Biochemist: The target is the septum formation inhibitor Maf from Bacteroidota: MFFSRTKDACNSSFLQCKRRNLTADTIVYFKGKVFNKPKNEQEALTMLSALSENTHTVFTAVALKYQGYSNTFYDSADVHFTKLSLQELQFYISNYKPFDKAGSYGVQDWLGYIGIESVKGSFYTVMGLPVHKVYQELKRINSFWA

The starting minibinder is: MESVRERAQEFARDFLGDDLYEEFMEIFDKNSSPKDDEEYLRLFELYFIEFIISYFFKNGSIDVEN

Modelled complex:
């Protein structure tokens, strides 16, 4: 699990320092392996074929920073795919081009609609942000102005 | 001494940066009519958090110019 660092590359005249106050990173974990973004259609097909009719775990890590405060935290969810045929997977990959997504799919697009039978945990963690945990952390902001 | 509203606004501006702060405040001002400071702070918190989460879903991070 990795943590995005706020870049602090100031110089004296023209740059404003940039801080990343909220970032997240998502991975797909199945049978002891982390499924990264696929490099091509064949790799995407291989990943989705492995996940078909199986349960995998999605982890999303969040880094929240503001002023002197810094917190990192994680959430996970289990996702179960129904059996997905070769034709269904090829159709998805060809038309939705999921090469920018860990595990080669997005829960909120076509394959999620037709293929996900159940999610144990937060749906939004699978989407890439554990909103229920982020919301609680952001509520602590109220203490800074009260 | 800053009012409680000014303190909340200052925090939001620091968190979001000037450009996003202006966008947030336009939304908040158009959509809320708080009757007192208590209602202001409650609504401000809700709109602020909603803005942060919505922005993150669209953009993947919140970056602030210092």
């Amino acid at each position: 699990m990795f943590f995005s660092r706020t870049k602090d590359a100031c110089n004296s005249s023209f740059l404003q320092c940039k801080r990343r106050n909220l970032t997240a990173d998502t991975i797909v974990y199945f049978k002891g392996k982390v499924f990264n973004k696929p490099k091509n259609e064949q790799e995407a097909l291989t990943m989705l074929s492995a996940l078909s009719e199986n349960t995998h775990t999605v982890f999303t890590a969040v880094a929240l920073k503001y002023q002197g405060y810094s917190n990192t935290f994680y959430d996970s969810a289990d996702v179960h795919f129904t059996k997905l045929s070769l034709q269904e997977l090829q159709f998805y990959i060809s038309n939705y081009k999921p090469f920018d997504k860990a595990g080669s799919y997005g829960v909120q697009d076509w394959l999620g609609y037709i293929g996900i039978e159940s999610v144990k945990g937060s749906f939004y963690t699978v989407m890439g942000l554990p909103v229920h945990k982020v919301y609680q952390e952001l509520k602590r902001i109220n203490s800074f102005w009260a | 001494m800053e009012s409680v509203r000014e303190r909340a606004q200052e925090f939001a501006r620091d968190f979001l940066g000037d450009d996003l702060y202006e966008e947030f405040m336009e939304i908040f001002d158009k959509n809320s009519s708080p009757k007192d400071d208590e209602e202001y702070l409650r609504l401000f918190e809700l709109y602020f958090i909603e803005f942060i989460i919505s922005y993150f879903f669209k953009n993947g991070s919140i970056d602030v110019e210092n």

Structural biologist: All the structures and binding outcomes here are predictions, with no measurements behind them.

Biochemist: What happens with Phe15Ile and Ile62Val in the binder?

Structural biologist: The pair is predicted to be damaging, so the starting design remains the template. Its Phe15, in helix 1, lies against target Asn21, Leu64 and Tyr66, while Ile62 pairs its strand backbone with target Asn21 and Leu22. Smaller side chains may fill this site poorly, but the mutant cannot be placed reliably.

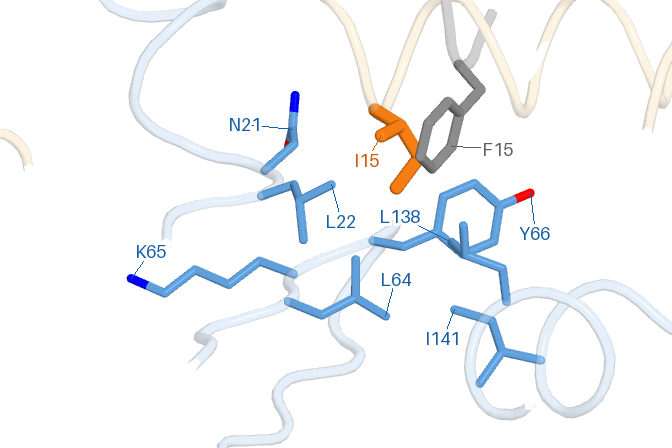
Phe15Ile near target Asn21, Leu64 and Tyr66, with the old side chain gray, the new one orange and target residues blue. Dashes in these pictures mark polar contacts in a single prediction; only those that persist from model to model count as bonds in the text.

Biochemist: How about Glu45Lys, Ile53Ala and Phe56Val in helix 3?

Structural biologist: Together they are predicted to be advantageous, giving a new template. Glu45 touches target Asn142 and Trp145, whereas Lys45 contacts Trp145 and hydrogen-bonds to the Phe144 backbone. Its positive charge may suit the target's nearby C-terminus. The smaller Ala53 keeps target Val131, and Val56 keeps Leu22 and Leu129, though both lose other neighbors. The binder also shifts, and no single substitution can take the credit.

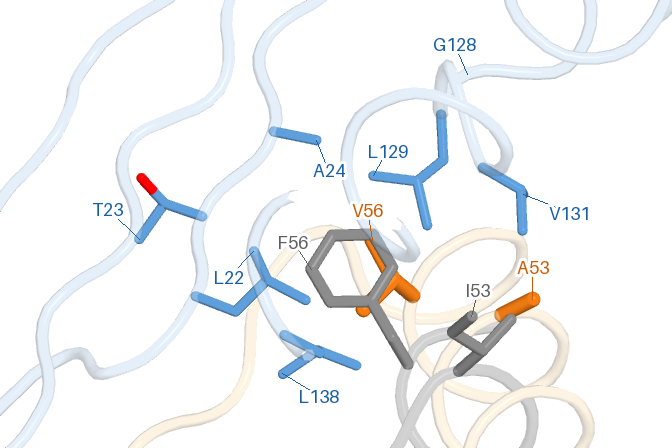
Phe56Val and Ile53Ala beside target Leu22, Leu129 and Val131.

Biochemist: And Asp29Glu with Ile52Val?

Structural biologist: These are predicted to be tolerated, with essentially no change, and the template stays. Binder position 29, in helix 2, has no lasting target contact either way. Ile52 only grazes target Leu22 and Leu138, and valine still brushes Leu22, so probably little is lost.

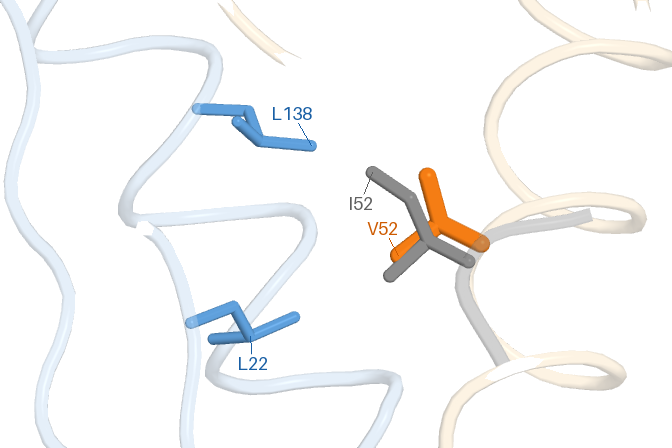
Ile52Val with target Leu22 and Leu138.

Biochemist: What do Lys45Val and Ile62Ser do?

Structural biologist: They are predicted to be damaging. The binder sits differently, with Val45 against target Tyr135 and Asn142 and no hydrogen bond to Phe144. Ser62 loses the pairing with target Asn21 and Leu22, perhaps because isoleucine's hydrophobic contact with Leu22 helps hold the strand in place.

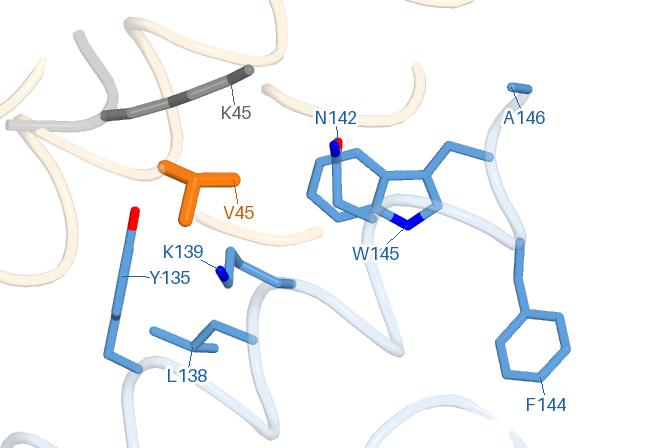
Lys45Val near target Tyr135, Asn142, Phe144 and Trp145.

Biochemist: What about Ala8Tyr and Phe57Arg?

Structural biologist: This combination is predicted to be advantageous and becomes the template. In helix 3, Phe57 rests on the target surface around Met127 and Leu129. Arg57 stays there and adds hydrogen bonds to the backbone of target Tyr124 and Leu129, which a phenyl ring cannot offer. Tyr8 reaches target Trp145 and bonds to the Phe144 backbone as Lys45 loses that bond. Either substitution could drive the gain.

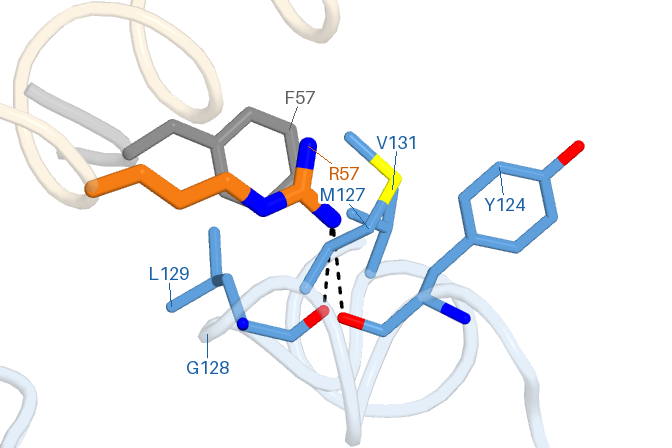
Phe57Arg beside target Tyr124, Met127 and Leu129.

Biochemist: How do Ser61Asp and Asp63Tyr fare in the binder's strand?

Structural biologist: They are predicted to be severely damaging. Tyr63 lies against target Lys18 and Arg20 but gives up aspartate's salt bridge to Arg20. Asp61 forms its own bridge to that arginine, apparently without compensating. Binder Arg57 also loses both hydrogen bonds, so the harm may extend beyond the strand.

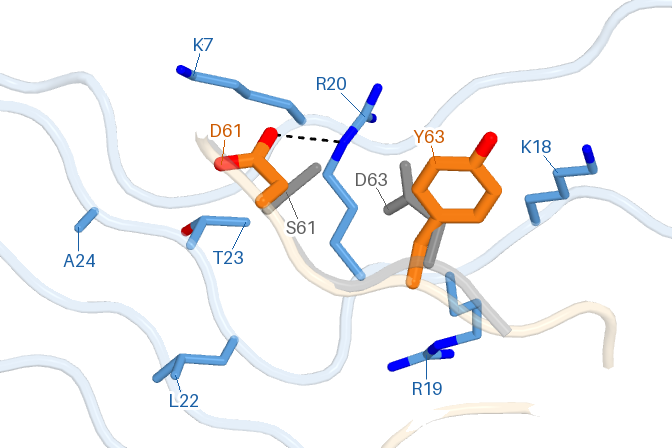
Ser61Asp and Asp63Tyr with target Lys18, Arg20 and Thr23.

Biochemist: And Arg57Gln with Asp63Phe?

Structural biologist: A strongly damaging effect is predicted. Gln57 still touches the target's Met127 to Leu129 stretch but makes neither of arginine's hydrogen bonds. Phe63 contacts target Lys18 and Arg20 with no charge to pair with them. Simple contact seems a poor replacement for these polar interactions.

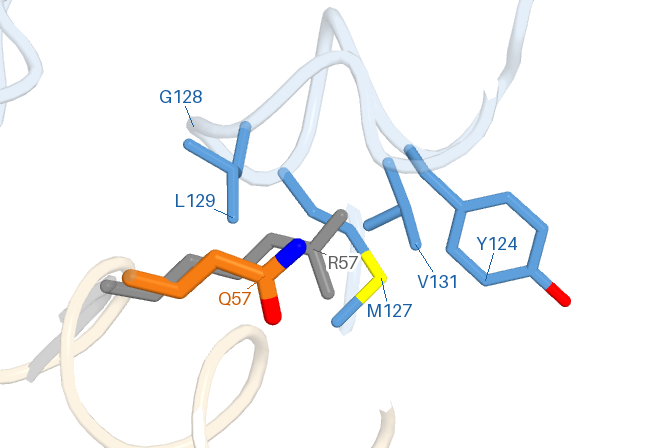
Arg57Gln near target Tyr124, Gly128 and Leu129.

Biochemist: What comes of Phe11Arg and Ile49Leu?

Structural biologist: That pair is predicted to be highly damaging. Phe11, in helix 1, sits among target Tyr66, Ile141, Asn142 and Trp145. Arginine leaves the first three and bonds to the target's Ala146 backbone, suggesting that a charge fits this largely hydrophobic patch badly. Leu49 trades target Val131 for Leu138, and binder Tyr8 loses its hold on target Phe144.

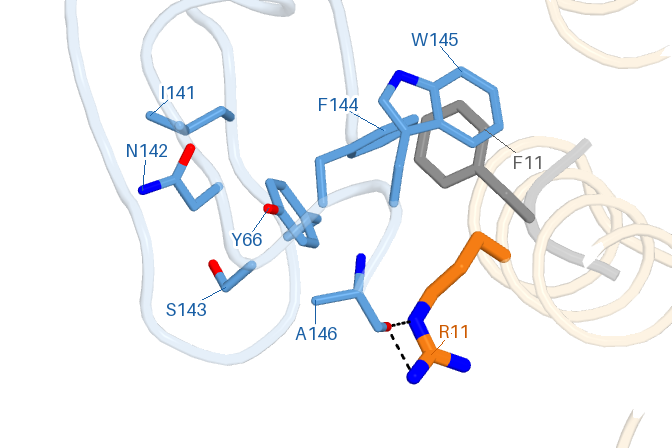
Phe11Arg among target Tyr66, Ile141, Trp145 and Ala146.

Biochemist: Suppose the mutant carries Asp14Thr and Glu65Leu?

Structural biologist: Those substitutions are predicted to be damaging. Asp14, in helix 1, forms a salt bridge with target Arg19 and hydrogen bonds with Tyr66 and Gln67, whereas neutral threonine merely touches the latter two. Leu65 keeps glutamate's contact with target Lys18. Binder Arg57 loses its hydrogen bonds too, so several polar losses may add up.

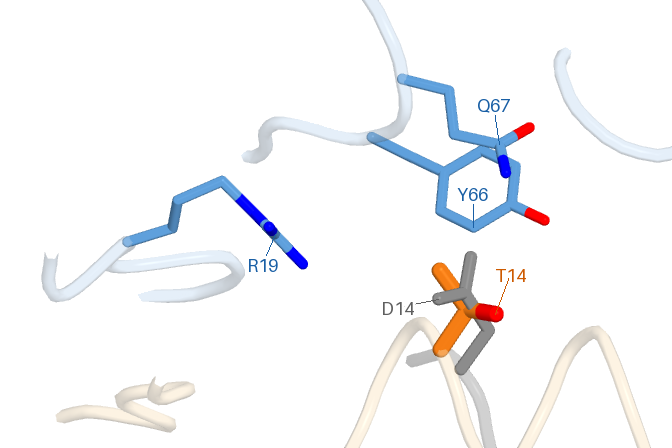
Asp14Thr with target Arg19, Tyr66 and Gln67.

Biochemist: What about Phe15Tyr, Lys45Glu and Val56Ala?

Structural biologist: The trio is predicted to be severely damaging, and no dependable binding position emerges. The template's contacts suggest possible reasons. Tyr15 brings a hydroxyl toward target Tyr66 and Leu138, Glu45 puts a negative charge where lysine bonds to the target's C-terminal backbone, and Ala56 offers less surface to target Leu22 and Ala24.

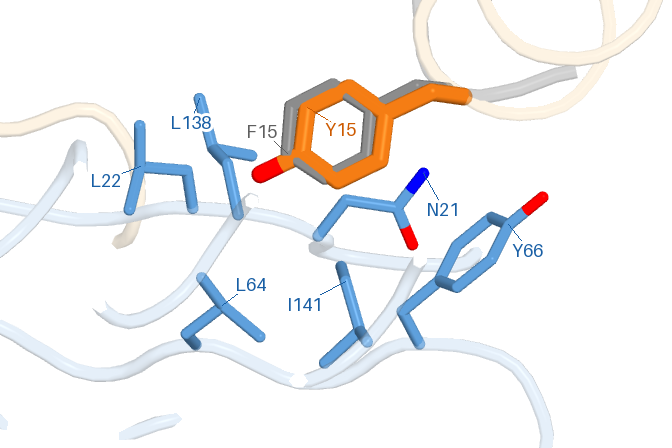
Phe15Tyr overlaid on the template's pose, near target Asn21, Tyr66 and Leu138.

Biochemist: And Ile52Trp with Val64Ser?

Structural biologist: These are predicted to be very damaging, with the mutant's placement uncertain. Ile52 lightly touches target Leu22, Val134 and Leu138, but there may be no room for tryptophan. Val64 pairs backbone to backbone with target Arg19, and serine's weaker preference for strands could loosen that pairing.

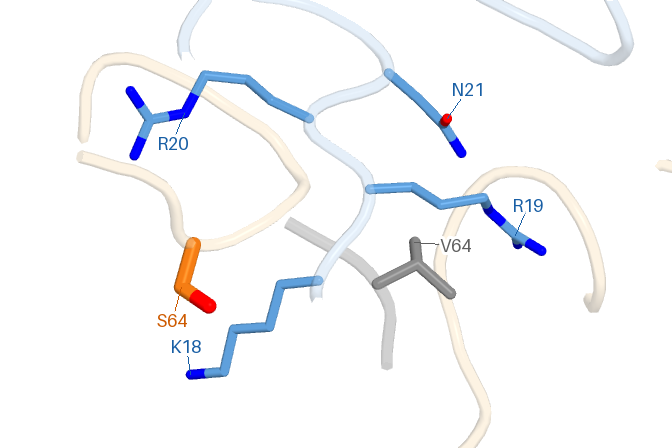
Val64Ser overlaid on the template's pose, beside target Lys18, Arg19 and Arg20.

Biochemist: How does Leu41Val with Ile49Leu turn out?

Structural biologist: It is predicted to be advantageous, and both helix 3 substitutions enter the template. Leu49 keeps target Tyr135 but leaves Val131, and neither residue at binder position 41 steadily touches the target. Binder Phe11 gains target Phe144, and Ile52 settles against target Leu22, although these small changes do not clearly explain the gain. Since Leu49 is acceptable here, Phe11Arg probably caused the damage when the two were combined.

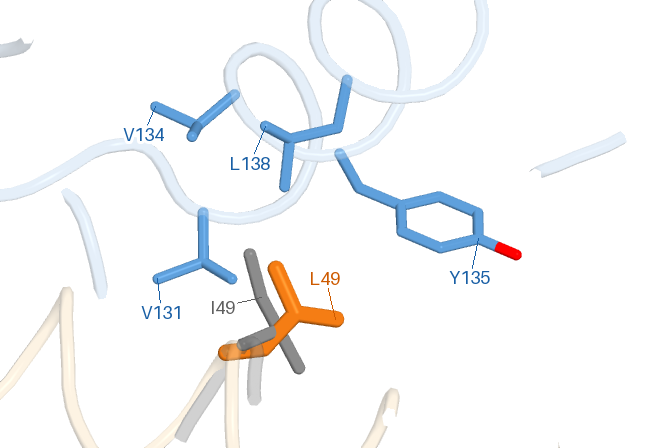
Ile49Leu near target Val131, Tyr135 and Leu138.

Biochemist: What happens with Phe11Val and Ile62Phe?

Structural biologist: The prediction is strongly damaging, with no trustworthy arrangement of the complex. Valine probably cannot span the patch that Phe11 covers, including target Tyr66, Phe144 and Trp145. A ring at binder position 62 might also crowd target Leu22 and disturb the strand pairing.

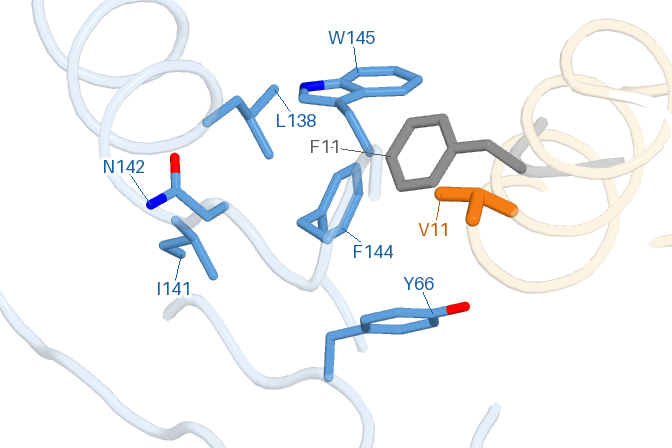
Phe11Val among target Tyr66, Ile141, Phe144 and Trp145.

Biochemist: And Tyr8Ala with Arg42Pro?

Structural biologist: They are predicted to be advantageous, and this mutant becomes the template. Returning to alanine sacrifices tyrosine's hydrogen bond and its contact with target Trp145. However, target Phe144 now meets binder Val4, Val41 and Phe44 as well as Ala8, so the smaller residue may let that ring nestle between helices 1 and 3. Binder position 42 makes no persistent target contact before or after, leaving proline's role unexplained.

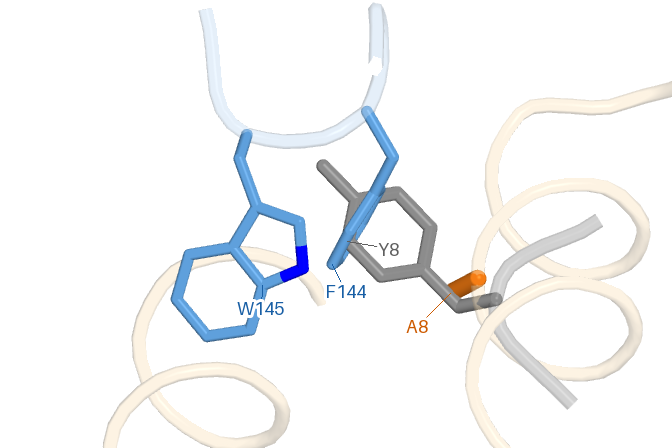
Tyr8Ala with target Phe144 and Trp145.

Biochemist: What do Arg57His and Asp63Tyr do?

Structural biologist: Together they are predicted to be highly damaging. The shorter His57 touches target Gln108 and bonds to the Met127 backbone, losing arginine's bonds to Tyr124 and Leu129. Tyr63 replaces the salt bridge to target Arg20 with a hydrogen bond. These new interactions apparently fall short of the old ones.

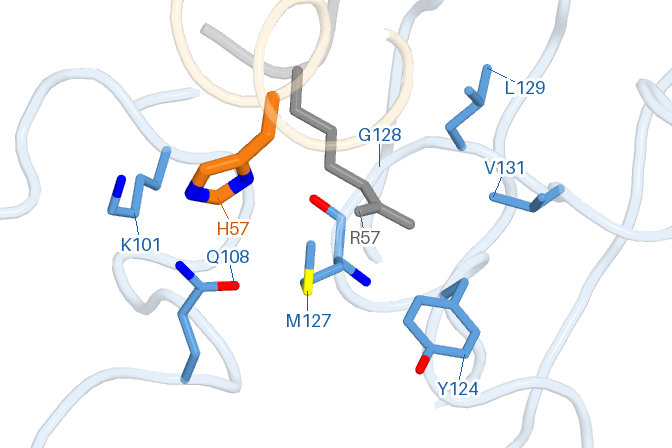
Arg57His near target Gln108, Tyr124, Met127 and Leu129.

Biochemist: How about Val4Ile and Ile52Arg?

Structural biologist: This pair is predicted to be severely damaging, and the mutant has no reliable modelled position. In the template, Val4 touches target Phe144 and Ile52 touches target Leu22. Val4Ile is conservative, so the likelier culprit is the long, charged Arg52 facing a hydrophobic surface.

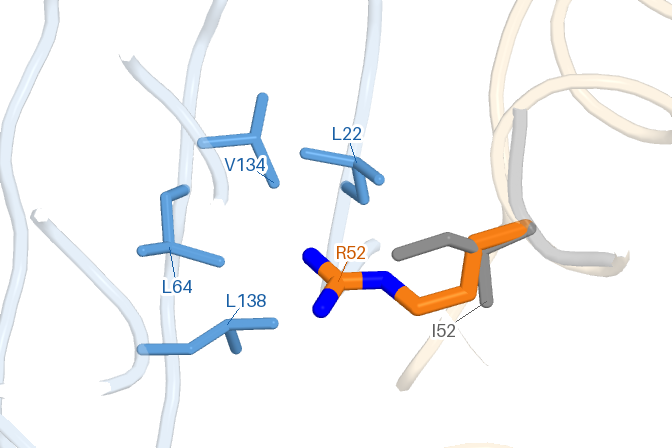
Ile52Arg overlaid on the template's pose, near target Leu22, Val134 and Leu138.

Biochemist: Which design comes out best overall?

Structural biologist: The template carrying Leu41Val, Arg42Pro, Glu45Lys, Ile49Leu, Ile53Ala, Phe56Val and Phe57Arg, which is predicted to be far better than the start: MESVRERAQEFARDFLGDDLYEEFMEIFDKNSSPKDDEEYVPLFKLYFLEFIASYVRKNGSIDVEN

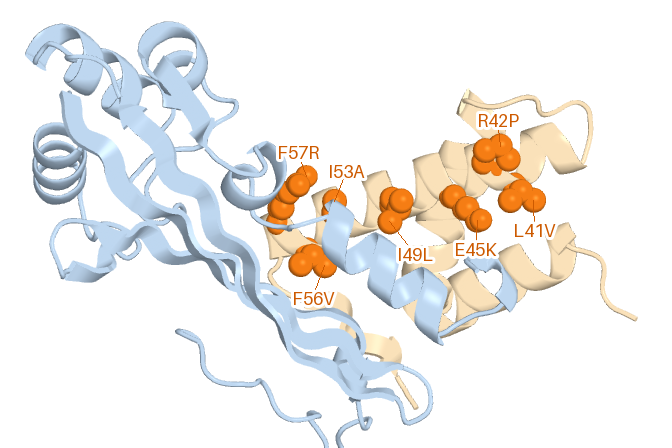
The whole final complex, with the target pale blue, the binder pale orange and side chains that differ from the start as orange spheres.

Biochemist: So what does this target want from a binder?

Structural biologist: The predictions favor a binder strand paired with the target backbone between Cys17 and Ala24, with branched hydrophobic residues at 62 and 64 and Asp63 facing target Arg20. In helix 1, they favor phenylalanines at 11 and 15 around target Tyr66, Asp14 for hydrogen bonding, and a small residue at 8 beside target Phe144. In helix 3, they favor Lys45 and Arg57 donating hydrogen bonds to the target backbone, with small or medium aliphatic residues at 49, 52, 53 and 56.

They disfavor charge or a smaller side chain at binder position 11, bulk or charge at 52, aromatics at 63, and replacing Phe15, Lys45, Arg57 or Ile62. Because every mutant combines substitutions, each preference remains an inference.